Q: The target is the protein with UniProt accession P78833, whose sequence is: MSFPASTHVYIAKIIGKKGEGDKILDLLSKVNEHVLKSEPFTKTYYFARDAKNPDYIFGLELYDSKEVLENSHKTSNPFLAFANYLTSTHAPLAEPLQLLNFKVVDGHLDKDNLGPDAKDYVLYTEYTGDSATLKQQLTVNPKADTSLIIHSLDDPSLYAVVTRYSKSGIEPGPAEISGATSVSQQVIYSGVGFLNRP

The starting antibody Fv, with VH and VL each numbered sequentially, is: VH: QVQLQQWGAGLLKPSETLSLTCAVYGGSFSSYYWSWIRQPPGKGLEWIGEIYYSGYTNYNPSLKSRVTISVETSKNQFSLKLSSVTAADTAVYYCARERYDYGYLDYWGRGTLVTVSS VL: DIEMTQSPDSLAVSLGERATINCRSSQSVLYSSNNKNYLAWYQQNPGQPPKLLIYWASTRESGVPDRFSGSGSGTDFTLTISSLQAEDVAVYYCQQYYSYPRTFGQGTKVEIK

This is the structural model for those sequences.
């Protein structure tokens, strides 16, 4: 039981226009510095590039409660600077920002304290299917550095899994899940931030 | 000041479906979970389940096969249905607000006694 | 499920004396990452709904008299009423909110001796 039931999870999908990934990550690194220093109830703040599209930024954020997100994080100056850039007349996004809300079903984060090492990668896998069946079939991998199972607050058919292995060169595909009607997976490289607070 | 008002039928026969509604006044419906708790006469409290304003639910596994909690967000209301009742379901039923998503309950309705006859 | 066990089931205390209620969880409700105990206390006066007294094991809800205090950590918790008043005749419940399902202790009835 690694997380209290109150834990709130955001998955951010930030799809920048060509060439915008560097600026987006730079702004997020400044937000991360503030989060580390001043937001002790933010447990994960990790942003990294999609392996196929370097201007697509994947984000994983964990808060002790949605109240932490709403009353602490969103009011910080570095966050406001980042948010203002995304909504500026420069229009750096190719698609509207997606912020997906989840609850933790089970799992752990960065248990080996590996940090956002560029030699490692994170797998983000979405499963759609029968909610009860997916809940029964999705299991934590205790040998993974990160193995997090999350369930959408807005779409009961949607589960996701975040995994990270400490050994390079071993790339498990999506687990076969008989209850899934669709599966999609994203390979995530090169990040800023943290998966677990150092 | 947040107020929770609850209503529904108080007398049922075995095998019927319990149906209760709770309306929320004087506060935001969003950003909170809304809960149902029951208390058999002279006994302790049992958490039935909760619902987020988006419709996301969590149920007590002991009741999950018979329980449905729903929201009517446009009316700031949430409801409880418990199917196939027996005498063991006789209890005072409370609606309550969970403070954000933390898990403790800061406002409670007055309760509705539901009696399942023989 | 995290089981919550209170002791005693009932107690009688003279007016102005200290009442002590214990609550034990079958698993730790302390989240080490934020150093918070996911534990609340409720008061239920006769014929009334429960009322929140304490959350995070030791934080008093607004409007609750300071004679009520909570303490403990991990698996063992205590509610103390430092000087019992007539209006404190009630059943008291602890509740964990660390995990699903939410679970309550069986209750402790406090009466005037």

None of these binders has been made or assayed; structures and binding effects alike are predictions.

Should the mutant combining VH Tyr53His, VH Tyr102Trp and VL Arg102Tyr be avoided?

A: No, it greatly boosts predicted binding and becomes the working design. In CDR-H3, VH Tyr102 lies against target Ser65 and Glu67. Tryptophan keeps the tyrosine's hydrogen bond to Glu67 and spreads over target Ser6, Asp64, Ser65 and Val68. In CDR-L3, VL Arg102 only grazes target Ala5, whereas tyrosine rests on it. VH position 53 makes no lasting contact either way.

Elsewhere, VH Tyr33 meets target Lys103, VH Arg99 forms a salt bridge with target Glu67, and VH Tyr100 hydrogen-bonds to target Asn71. Broader aromatic coverage plausibly helps, but no single substitution can take the credit.

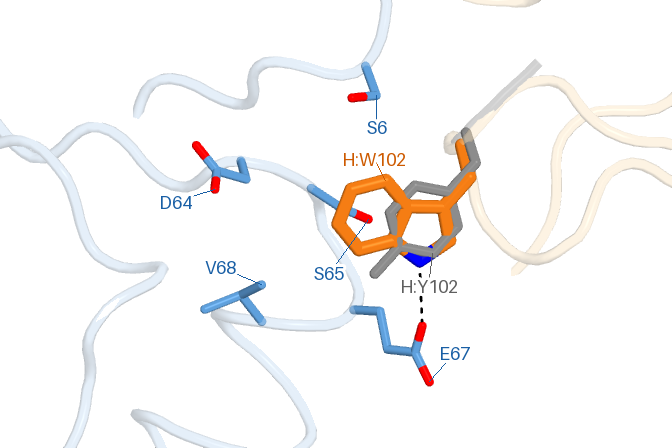
VH Tyr102Trp, with the old side chain gray, the new one orange, and target Ser6, Asp64, Ser65, Glu67 and Val68 blue. Each close-up shows one of several predicted models, with close polar atoms joined by dashes; some don't hold up in repeat predictions, and the text doesn't count them.

Q: Does the mutant with VH Asn58Asp, VH Lys64Gln and VL Asn35Tyr lose or gain affinity relative to the working design?

A: Neither is predicted, so it is set aside. Glutamine removes the framework lysine's positive charge near target Lys135, while the other two positions have no stable contact before or after. VL Tyr98 gains a hydrogen bond to target Ser2, but VH Arg99 and Asp101 lose their salt bridges and VH Tyr33 leaves target Lys103. These changes may cancel.

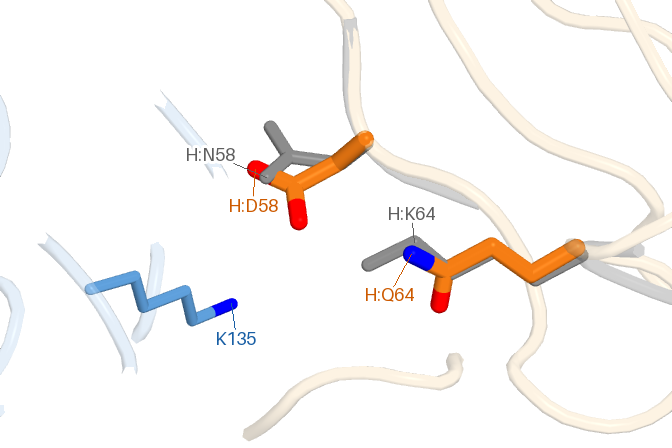
VH Lys64Gln and Asn58Asp, with target Lys135.

Q: So if I introduce VH Ser31Asp and VL Lys36Gln, does binding go down?

A: No, predicted binding holds steady, and the working design stands. VH position 31 skims target Lys66 either way, and glutamine gives up most of the lysine's contact with target Phe41, suggesting that contact is dispensable.

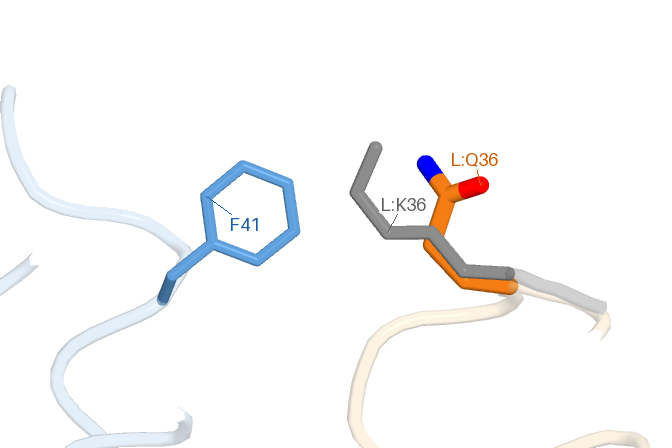
VL Lys36Gln, with target Phe41.

Q: After VH Ser31Asp and VL Ser99Thr, does the binder attach better?

A: No, it is expected to attach about as before, so neither is kept. VH position 31 loses its faint contact with target Lys66, and threonine, despite its extra methyl group, only brushes target Ala5, as serine does.

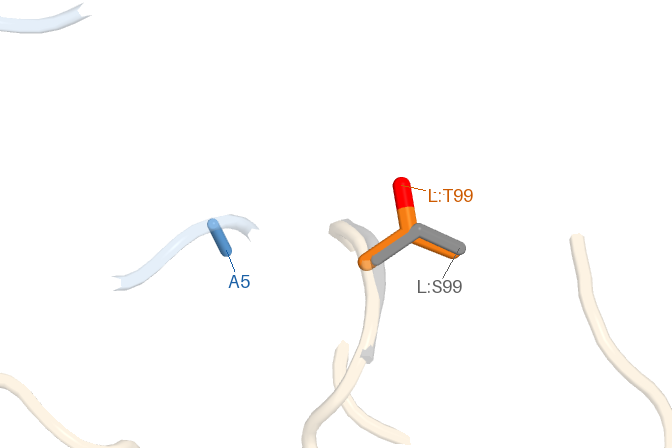
VL Ser99Thr, with target Ala5.

Q: What's the verdict on VH Tyr56Trp with VL Tyr38Ser?

A: Unfavourable, with far weaker predicted binding, so both are dropped. In CDR-H2, VH Tyr56 nestles against target Lys103, His151, Ser152 and Leu153, while VL Tyr38 in CDR-L1 lies on target Pro4. The mutant cannot be placed reliably, so its contacts are unknown. Tryptophan may be too bulky for its site, serine too small to cover the proline, or both.

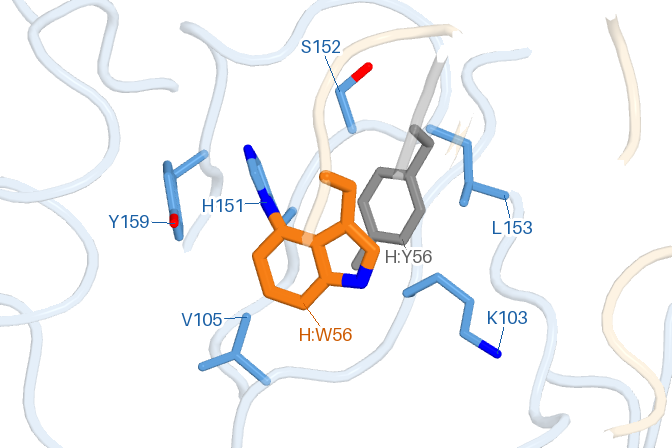
VH Tyr56Trp, with target residues including Lys103, His151, Ser152 and Leu153.

Q: Should I avoid combining VH Ser31Asp, Tyr33Phe and Lys64Gln?

A: No, predicted binding rises slightly, and this becomes the working design. VH Asp31 has no consistent partner, and VH Phe33 trades the tyrosine's packing against target Lys103 for a glancing touch on target Leu153. VL Ser33 also stops hydrogen-bonding to target Lys43. These losses don't explain a gain. VH Gln64 may relieve repulsion from target Lys135, although the earlier mutant containing it shows no net benefit.

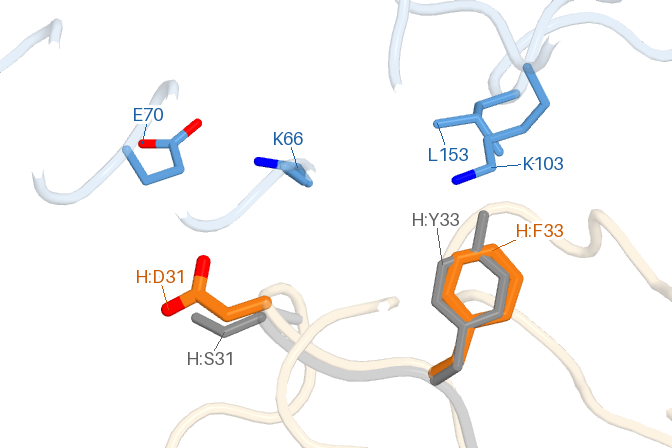
VH Tyr33Phe and Ser31Asp, with target Lys66, Glu70, Lys103 and Leu153.

Q: Is affinity lost or gained with VH Asn58Tyr, VL Ser99Thr and VL Tyr102Trp?

A: Computed affinity is about the same, so none is adopted. VH Tyr58 just reaches target Lys103, where asparagine has no regular contact. VL Trp102 covers target Ala5 as tyrosine does, and VL position 99 still grazes it. Contacts appear elsewhere, including a salt bridge from VH Asp31 to target Lys66, without evident benefit.

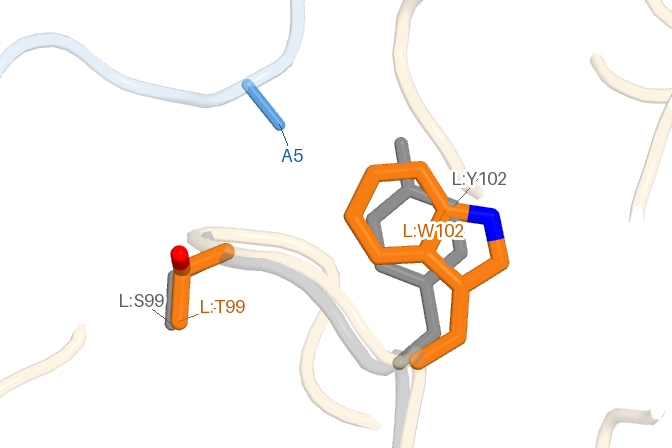
VL Tyr102Trp and Ser99Thr, with target Ala5.

Q: If I introduce VH Phe33Met, VL Ser33Glu and VL Asn34His, does binding drop?

A: No, modelled binding holds steady, and the working design is unchanged. Methionine, like phenylalanine, hardly reaches target Leu153. VL Glu33 turns serine's contact with target Lys43 into a salt bridge and meets target Met1. VL His34 preserves asparagine's contacts with target Phe41 and Asp64 and adds a hydrogen bond to the backbone of target Pro40. The new polar bonds may only repay the cost of displacing water.

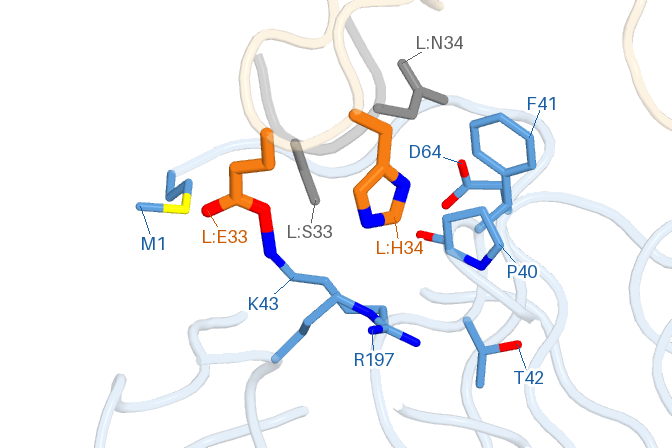
VL Asn34His and Ser33Glu, with target residues including Met1, Pro40, Phe41, Lys43 and Asp64.

Q: Does the binder attach better after VH Asp101Lys, VH Trp102Lys and VL Tyr98Ser?

A: No, it is predicted to attach far less well, and the mutant is discarded. VH Asp101 hydrogen-bonds to target Ser65 and the Lys66 backbone and pairs with target Lys103. VH Trp102 covers target Asp64, Ser65 and Val68, and VL Tyr98 lies against target Pro4. No trustworthy pose emerges for the mutant. Reversing a charge beside target Lys103 and removing two aromatic side chains could each hurt, but their effects can't be separated.

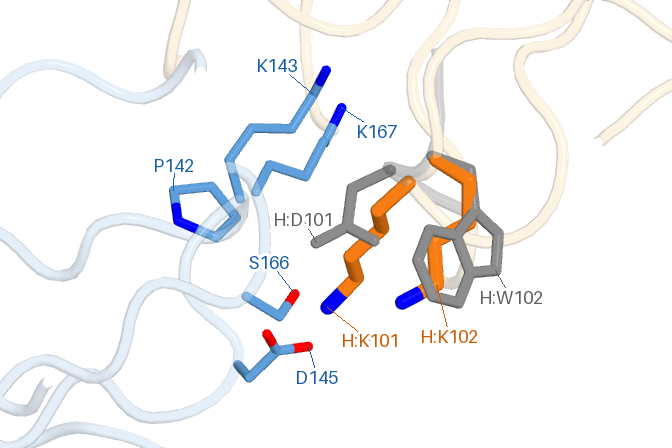
VH Trp102Lys and Asp101Lys, with the old binder laid onto the new pose beside target Pro142, Lys143, Asp145, Ser166 and Lys167.

Q: What's the verdict on VH Asn58Asp, VL Ser99Thr and VL Tyr102Trp?

A: Favourable: predicted binding improves slightly, and all three enter the working design. VL Trp102 takes over the tyrosine's place on target Ala5, VL position 99 stays marginal, and VL Ser33 regains a hydrogen bond to target Lys43. This mutant differs from the neutral one carrying VH Tyr58 only at that position, so aspartate seems mildly preferable to tyrosine. Like asparagine, it has no steady partner, so its contacts don't say why.

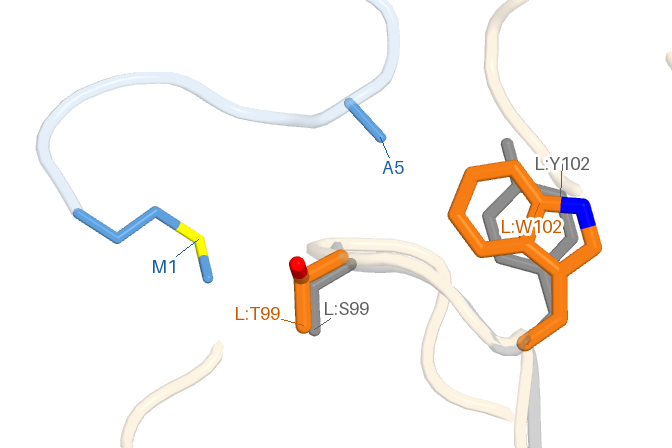
VL Tyr102Trp and Ser99Thr, with target Met1 and Ala5.

Q: Should VL Asn34His on its own be avoided?

A: Not necessarily; it is predicted to be neutral, though it isn't kept. Both side chains lean on target Phe41 and hydrogen-bond to target Asp64, so they appear to do the same job. Histidine also packs against that aspartate, and VL Lys36 gains a salt bridge to it, while VH Trp102 loses packing against target Glu67.

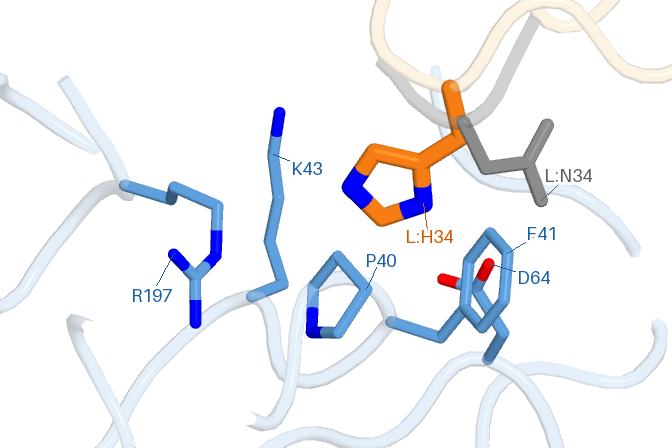
VL Asn34His, with target Pro40, Phe41, Lys43, Asp64 and Arg197.

Q: Does the mutant with VH His53Asp and Gln64Lys lose or gain affinity?

A: Neither, by prediction, so the working design stays. Neither position engages the target before or after, and the restored lysine shows no close approach to target Lys135. VH Asp31 now rests against target Lys66 but also sits near the like-charged target Glu70, possibly an even trade.

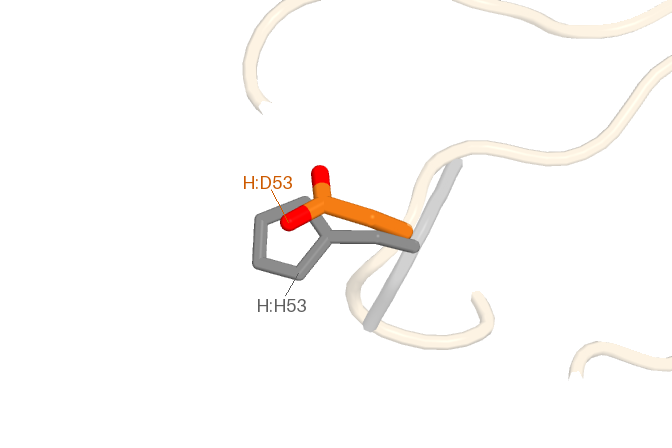
VH His53Asp, with no target residue close enough to draw.

Q: So if I pair VH His53Asp with VL Ser32Lys, does binding go down?

A: No, it is expected to hold steady, and neither is carried forward. Old and new residues alike lack lasting target contacts, which probably explains why the added charges are tolerated.

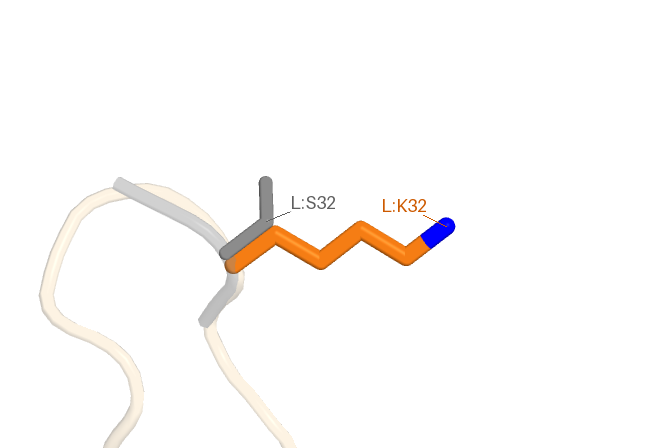
VL Ser32Lys, with no target residue near enough to show.

Q: Does the binder attach better with VH His53Asp and VL Lys36Gln?

A: No, modelled attachment is about as before, leaving the working design in place. VH position 53 remains unengaged, glutamine again loosens the contact with target Phe41, and VL Ser33 loses its hydrogen bond to target Lys43. This part of CDR-L1 seems forgiving.

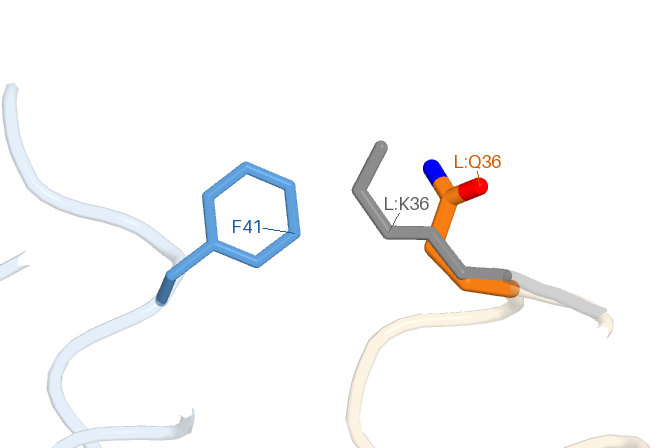
VL Lys36Gln, beside target Phe41.

Q: What's the verdict on VL Tyr98Thr?

A: Neutral: predicted binding is essentially unchanged, and tyrosine stays. Threonine gives up the ring's packing against target Met1 and Pro4 but keeps the backbone-to-backbone hydrogen bond with target Ala5. The ring thus looks dispensable. That hints that the VH lysines drive the large loss in the mutant containing VL Tyr98Ser, although serine is never examined alone.

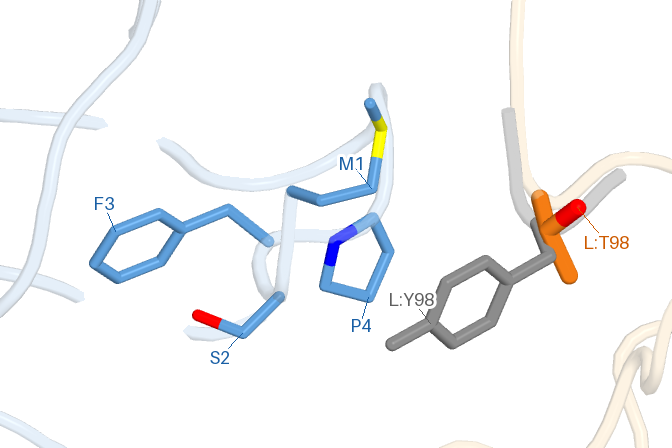
VL Tyr98Thr, with target Met1, Ser2, Phe3 and Pro4.

Q: Which design is best overall?

A: The working design, carrying VH Ser31Asp, Tyr33Phe, Tyr53His, Asn58Asp, Lys64Gln and Tyr102Trp, plus VL Ser99Thr and Arg102Trp. It is predicted to bind far better than the start, with a confidently modelled interface. Its sequence is: VH: QVQLQQWGAGLLKPSETLSLTCAVYGGSFSDYFWSWIRQPPGKGLEWIGEIYHSGYTDYNPSLQSRVTISVETSKNQFSLKLSSVTAADTAVYYCARERYDWGYLDYWGRGTLVTVSS VL: DIEMTQSPDSLAVSLGERATINCRSSQSVLYSSNNKNYLAWYQQNPGQPPKLLIYWASTRESGVPDRFSGSGSGTDFTLTISSLQAEDVAVYYCQQYYTYPWTFGQGTKVEIK

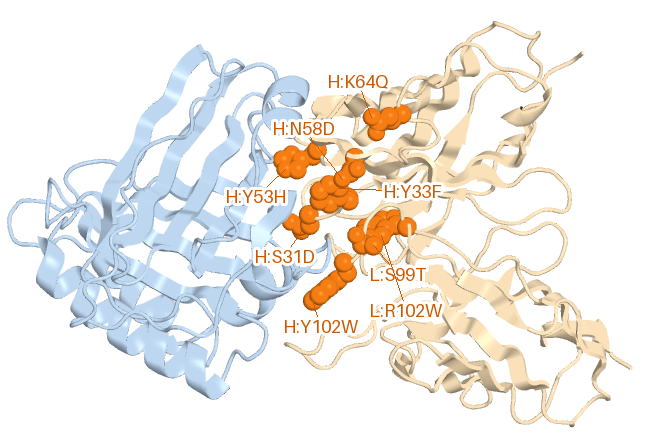
The whole final complex, with the target pale blue, the binder pale orange and side chains that differ from the start as orange spheres.

Q: What does this target want from a binder?

A: The predictions favour a CDR-H3 that combines aromatic bulk with matched charges along the target's Asp64 to Asn71 stretch. VH Trp102 supplies a broad ring, VH Tyr100 hydrogen-bonds to target Asn71, and VH Arg99 and Asp101 pair with target Glu67 and Lys103, respectively. They also favour keeping VH Tyr56 against target His151 to Leu153, VL Tyr38 on target Pro4, and tyrosine or tryptophan at VL position 102 over target Ala5. These preferences are inferred from contacts and grouped substitutions.

VL position 34 accepts asparagine or histidine as a partner for target Asp64, and VL position 98 accepts tyrosine or threonine with its backbone bond intact. Extra polar contacts from CDR-L1 bring little predicted gain. The combinations to avoid are lysines at VH positions 101 and 102 with serine at VL position 98, and tryptophan at VH position 56 with serine at VL position 38.